The target is Dau c 1 isoallergen Dau c 1.0401, from carrot.

Target sequence: MGVQKTEAEVTSSVSAEKLFKALCLDIDTLLPQVLPGAIKSSETLEGDGGVGTVKLVHLGDASPFKTMKQKVDAIDKESFTYAYSIIDGDILLGFIESINNHFAYVPNADGGCTVKSTITFNTKGDAVVPEENIKFANDQNRAIFQAVEAYLIAN

Starting minibinder: ESFVARLRRALGPKGKDIFKEALVLVWMEGYNSETLRKIKERFRNSDNPVLQEIAGLSDDELSAMLREAMSGAPFH

The predicted pose of the binder on its target:
Amino acid sequence: MGVQKTEAEVTSSVSAEKLFKALCLDIDTLLPQVLPGAIKSSETLEGDGGVGTVKLVHLGDASPFKTMKQKVDAIDKESFTYAYSIIDGDILLGFIESINNHFAYVPNADGGCTVKSTITFNTKGDAVVPEENIKFANDQNRAIFQAVEAYLIAN
Amino acid sequence: ESFVARLRRALGPKGKDIFKEALVLVWMEGYNSETLRKIKERFRNSDNPVLQEIAGLSDDELSAMLREAMSGAPFH
């Protein structure tokens, strides 16, 4: 089993509390509004939105993948941190065991936010995810972040 | 409308599935000459004229197209 990890940071004029609420707590409602067609649907298989919640996400037609299961690993509303994992889905392709995502929304002194993200790929056997595709995972998170940020600034 | 959205409409249902095979392959193997060669051969051997045209692109052009299409499918 292998572990490949990538980290990213981005800054925003939007507060940590607002970004955390939108991107972690309200994202299921907000994502269809800000990125129409990104997902077809999402349904809760277990839980109520808290830690341990499992969601089945049906991806949009633009995606090469059809579905994924996401499990909420950790939520800390006081420190604005959120962690979830992709535990099943055709994105894993039999060579990835799971993908872990961790986000921290850190307030800046000026009222904005520094968002710190970590993506961990846990691979099966000797499998290795191509490095460019690890970097693309950051680009995917950035695209969602930018769409939500723009929405929050405009509204 | 994005270039990739227009492309997907022009491909039709079967063409879209074949295009998605290419995206899965680069996700698994990366954007290298052997992987792109496999993709071009698959597209060339399809009976889809849009895919056959795409098979005629240079490696750089095909790579850029596939990266753009992959970027249009965020997962969070």
């Amino acid at each position: 089993m292998g572990v490949q990890k990538t980290e990213a940071e981005v800054t925003s004029s939007v507060s940590a509390e607002k970004l955390f609420k939108a991107l972690c707590l309200d994202i299921d409602t907000l994502l269809p509004q800000v990125l129409p067609g990104a997902i077809k649907s999402s349904e809760t298989l277990e839980g109520d939105g808290g830690v341990g919640t499992v969601k089945l996400v049906h991806l949009g037609d633009a995606s090469p993948f059809k579905t994924m299961k996401q499990k909420v690993d950790a939520i800390d509303k006081e420190s604005f941190t959120y962690a979830y994992s992709i535990i099943d889905g055709d994105i894993l392709l039999g060579f990835i065991e799971s993908i872990n995502n961790h986000f921290a929304y850190v307030p800046n002194a000026d009222g904005g936010c520094t968002v710190k993200s970590t993506i961990t790929f846990n691979t099966k056997g000797d499998a290795v995810v191509p490095e460019e595709n690890i970097k693309f995972a950051n680009d995917q998170n950035r695209a969602i972040f930018q769409a939500v940020e723009a929405y929050l600034i405009a509204n | 409308e994005s270039f990739v959205a227009r492309l997907r409409r022009a491909l039709g249902p079967k063409g879209k599935d074949i295009f998605k095979e290419a995206l899965v392959l680069v996700w698994m193997e990366g954007y290298n000459s052997e992987t792109l060669r496999k993709i071009k051969e698959r597209f060339r051997n399809s009976d889809n004229p849009v895919l056959q045209e795409i098979a005629g692109l240079s490696d750089d052009e095909l790579s850029a197209m596939l990266r753009e299409a992959m970027s249009g499918a965020p997962f969070h």

All structures and binding effects here are computed predictions, and experiments might show something different.

Problem: Is R8->M + K20->L likely to strengthen the starting minibinder's binding?

Solution: No, it is predicted to weaken it greatly. Binder R8, in helix 1, hydrogen-bonds to the backbone of target A62, while binder K20, in helix 2, does so with target D61 and S63. Neither new side chain can donate such bonds, which may explain why no reliable binding position emerges. The starting design remains the incumbent, the best so far.

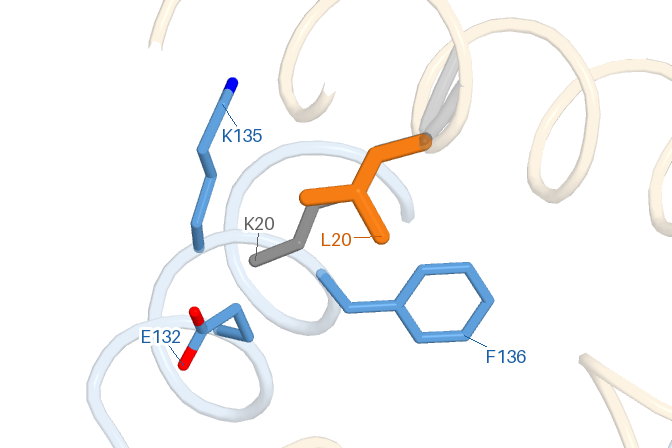
K20->L near target E132, K135 and F136 (blue), with the old side chain gray, the new one orange and the old binder overlaid on the new pose. Throughout, dashed lines are the polar contacts of just the one model drawn; the text follows the consensus of the predictions, so the two can differ.

Problem: Does K20->Y + R67->N gain or lose affinity?

Solution: It is predicted to lose heavily. Besides removing the lysine's hydrogen bonds, this candidate gives up the salt bridge from binder R67, in helix 5, to target E132. Its placement is uncertain, and either loss could be responsible.

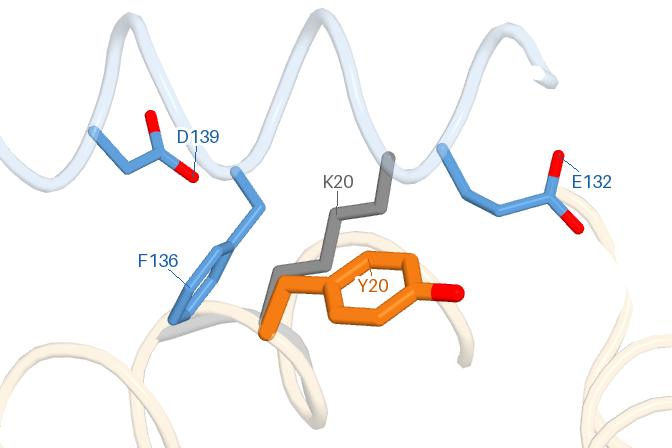
K20->Y with target E132, F136 and D139, old binder overlaid.

Problem: Would E29->L + Y31->L bind any differently from the incumbent?

Solution: Yes, far more weakly in the prediction, with no dependable fit. Binder E29, in helix 2, only grazes target P130, while binder loop residue Y31 rests against target E132. Two leucines may suit this charged neighborhood poorly.

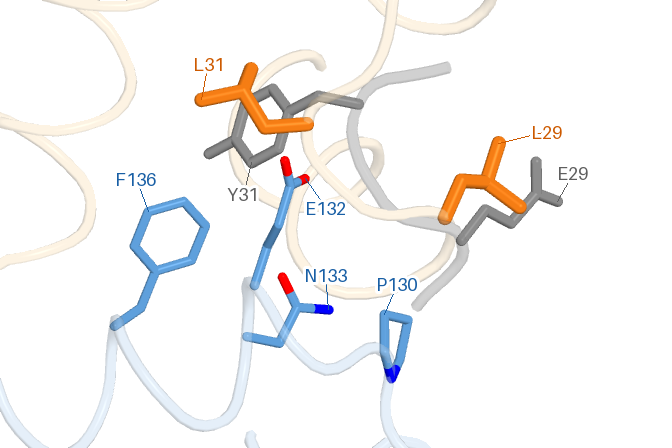
E29->L + Y31->L with target P130, E132, N133 and F136.

Problem: Is R67->E + M70->N likely to strengthen binding?

Solution: No, predicted binding falls sharply, and the docking is unresolved. In binder helix 5, glutamate could repel the arginine's former partner, target E132. Asparagine also replaces a nonpolar methionine that lies against target P64.

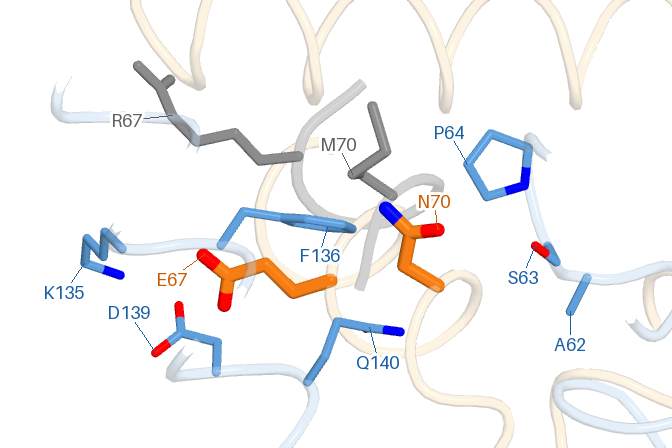
R67->E + M70->N with target P64, K135 and F136.

Problem: Does P74->N + F75->Y gain or lose affinity?

Solution: A large loss is predicted. In the binder's tail, P74 touches target I144, and F75 meets target M68, I91 and Q140. Added polarity may be costly in these mostly greasy surroundings, though the candidate yields no trustworthy structure to check.

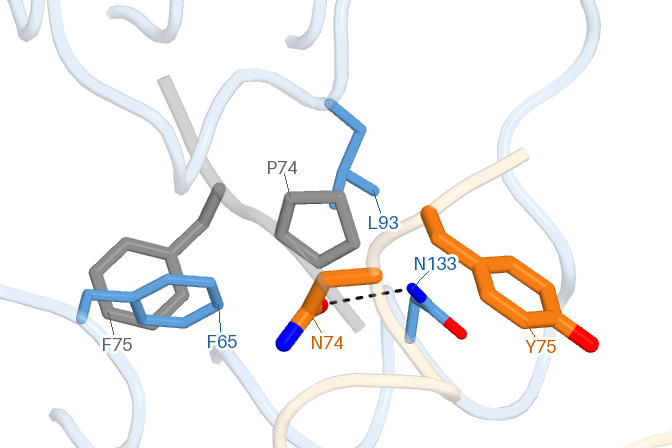
P74->N + F75->Y with target F65, L93 and N133, old binder overlaid.

Problem: Would K20->F + A73->S change binding?

Solution: Yes, modelled binding is much weaker, without a settled position. The lysine's hydrogen bonds go, and binder A73, which nestles against target A62 and S63, acquires a hydroxyl that may lack a partner. The effects cannot be separated.

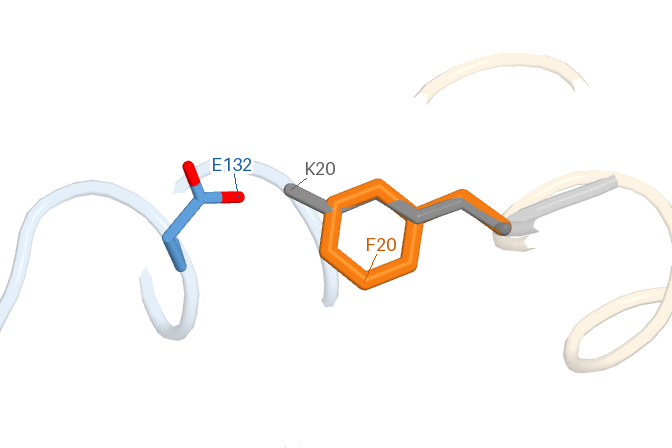
K20->F with target E132, old binder overlaid.

Problem: Is L23->I + V26->L likely to strengthen binding?

Solution: No, it is predicted to weaken it severely. In binder helix 2, L23 touches target P64, and the V26 backbone hydrogen-bonds to target N133. Both swaps preserve hydrophobicity, so altered shape may explain the lack of a convincing fit.

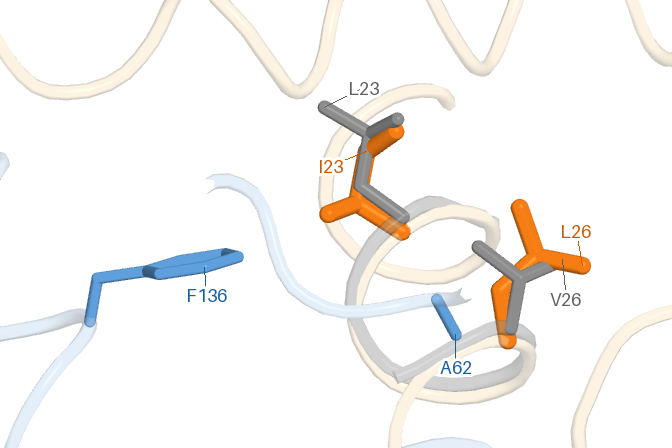
L23->I + V26->L with target A62 and F136, old binder overlaid.

Problem: Does M28->R + P74->S + H76->L gain or lose affinity?

Solution: A large gain is predicted, making this the incumbent. Binder residue 28 trades target L93 for F95, and binder residue 74 trades target I144 for A38. Where the histidine meets target I144, binder L76 reaches target I91, A137 and Q140, plausibly a better match for a largely nonpolar patch. Binder F75 leaves target M68 for F65 and gains a backbone hydrogen bond to target Q140. No single swap can take the credit.

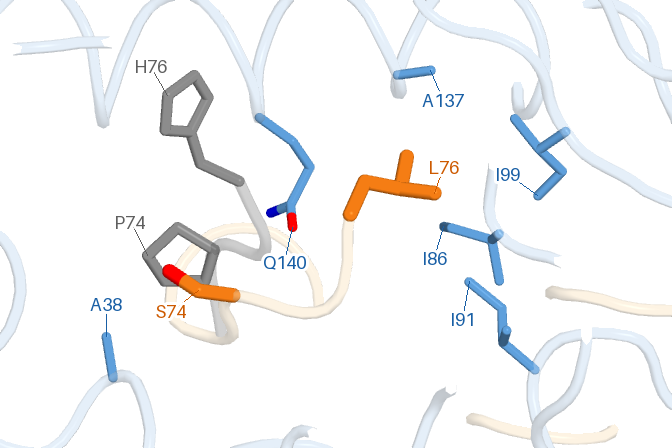
P74->S + H76->L with target A38, I91, A137 and Q140, old binder overlaid.

Problem: Would K20->Y + A73->S bind differently from this incumbent?

Solution: Yes, far more weakly by prediction, and its placement is doubtful. The lysine's bonds to target D61 and S63 are removed. The backbone of binder A73 now bonds to target Q140, an arrangement serine might disturb.

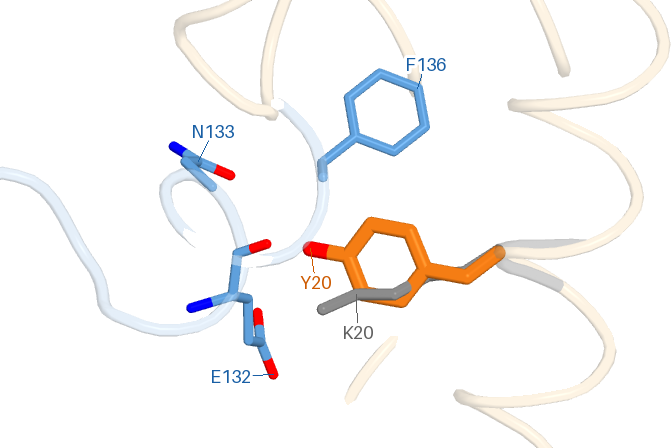
K20->Y with target E132, N133 and F136, old binder overlaid.

Problem: Is K20->F + S74->P likely to strengthen binding?

Solution: Yes, predicted binding improves, and both swaps carry forward. The binder shifts, its F20 lying against target F65, D90 and L93, and its restored P74 meeting target I39 and L59. Binder S2 and V4 reach target A62, with S2 also bonding to target D61's backbone, while binder W27 loses target F65 and I91. New hydrophobic packing may outweigh the lysine's lost bonds. Phenylalanine's earlier failure therefore seems to reflect its companion swap or the surrounding sequence.

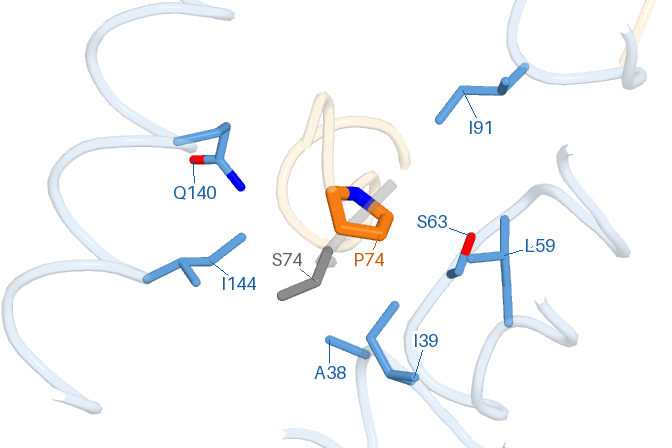
S74->P with target A38, I39 and L59.

Problem: Does K16->W + K38->E gain or lose affinity?

Solution: It is expected to gain, and becomes the incumbent. Binder K16, in helix 2, sits near target K66, so tryptophan plausibly relieves repulsion while adding contact with target P64. Binder R8 and A73 also engage that proline, although binder F20 loses target L93. Binder residue 38, in helix 3, has no lasting contact before or after, leaving its role unexplained.

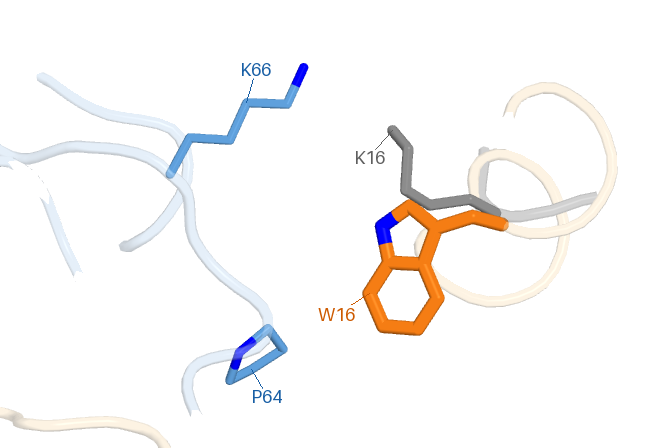
K16->W with target P64 and K66.

Problem: Would R67->N + M70->V change binding?

Solution: Yes, computed binding is weaker. Binder N67 forfeits the salt bridge to target E132 and merely brushes target F136. The shorter binder V70 keeps target F136 but loses F65, and binder F75 slips off target I91 and F136. New contacts elsewhere apparently fail to compensate.

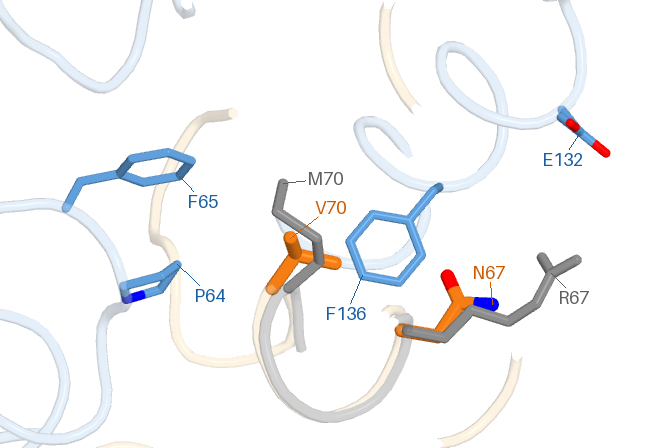
R67->N + M70->V with target F65, E132 and F136.

Problem: Is V4->S + A73->R likely to strengthen binding?

Solution: No, a steep drop is predicted, with no clear docking. Binder V4, in helix 1, touches target A62 and S63, and binder A73 fits against target P64 and F65. Serine may offer too little packing, and arginine too much bulk.

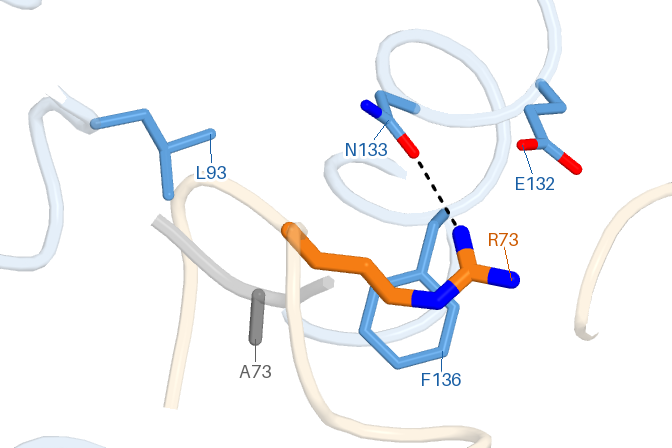
A73->R with target L93, E132, N133 and F136, old binder overlaid.

Problem: Does R8->H + R28->Y gain or lose affinity?

Solution: It is predicted to lose greatly. The binder docks differently: its residue 8 exchanges a hydrogen bond to target P64's backbone for contact with target E132 and K135, while its residue 28 leaves target F95 for L35 and A147. One or both arginines may help hold the incumbent's orientation.

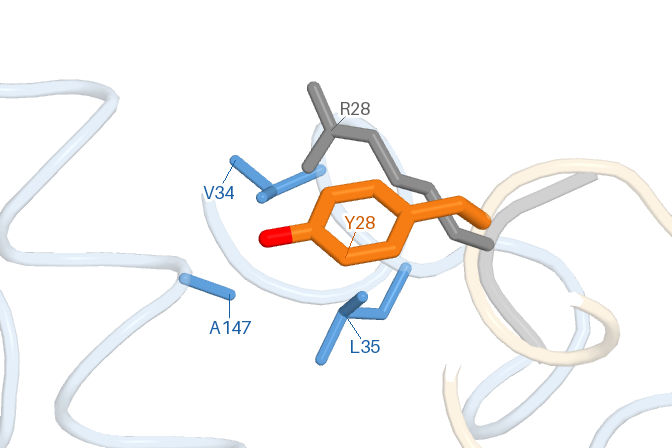
R28->Y with target V34, L35 and A147, old binder overlaid.

Problem: Would S2->I + G30->I bind any differently?

Solution: Yes, much more weakly as modelled, with no reliable placement. Isoleucine cannot reproduce binder S2's hydrogen bond to target D61's backbone. Binder G30 hardly reaches target P130, but its loop may need glycine's flexibility.

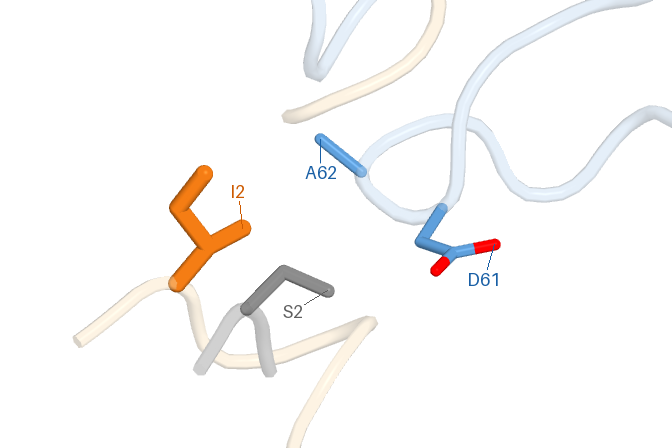
S2->I with target D61 and A62.

Problem: Is F20->Y + S71->A likely to strengthen binding?

Solution: No, it is predicted to be about neutral, so the incumbent stays. Binder Y20 keeps target F65 and D90, adding target L93 and a bond to D90's backbone, which may only repay the hydroxyl's lost water contacts. Binder residue 71, in helix 5, bonds to target Q140 through its backbone, and alanine preserves this.

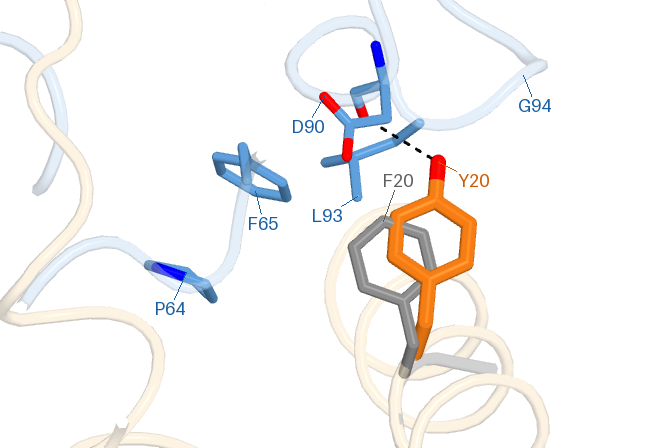
F20->Y with target F65, D90 and L93.

The best design overall carries K16->W + K20->F + M28->R + K38->E + H76->L and is predicted to bind far better than the start, with a confidently modelled interface.

Final sequence: ESFVARLRRALGPKGWDIFFEALVLVWREGYNSETLREIKERFRNSDNPVLQEIAGLSDDELSAMLREAMSGAPFL

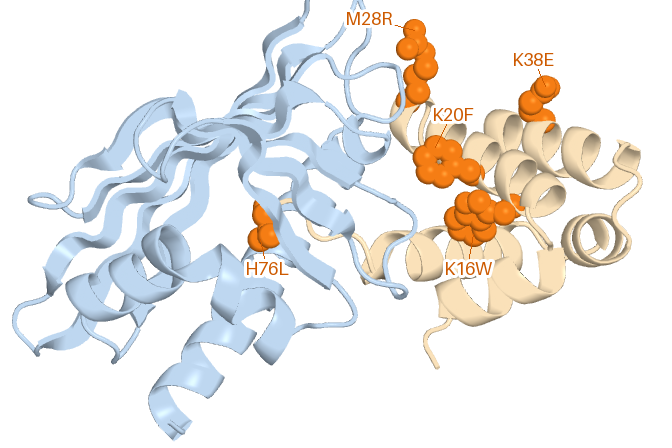
The final complex, target pale blue and binder pale orange, with side chains that differ from the start as orange spheres.

The predictions favor a binder that covers target P64 and F65 with aromatic residues at 16 and 20, supported by its L23, M70 and small A73. They also favor a nonpolar binder tail, with P74, F75 and L76 reaching target I39, L59, I91 and I144. Binder W27 and R28 lie against target F95. Among polar contacts, the favored design has hydrogen-bond donors at 2 and 8 for the backbone of target D61 and P64, and a positive charge at 67 for target E132.

The predictions argue against like charges facing target K66 or E132, polar or bulky replacements at binder 73, shortening binder M70, and reshaping binder L23 and V26 together. Because every candidate combines swaps, each single-position preference remains an inference.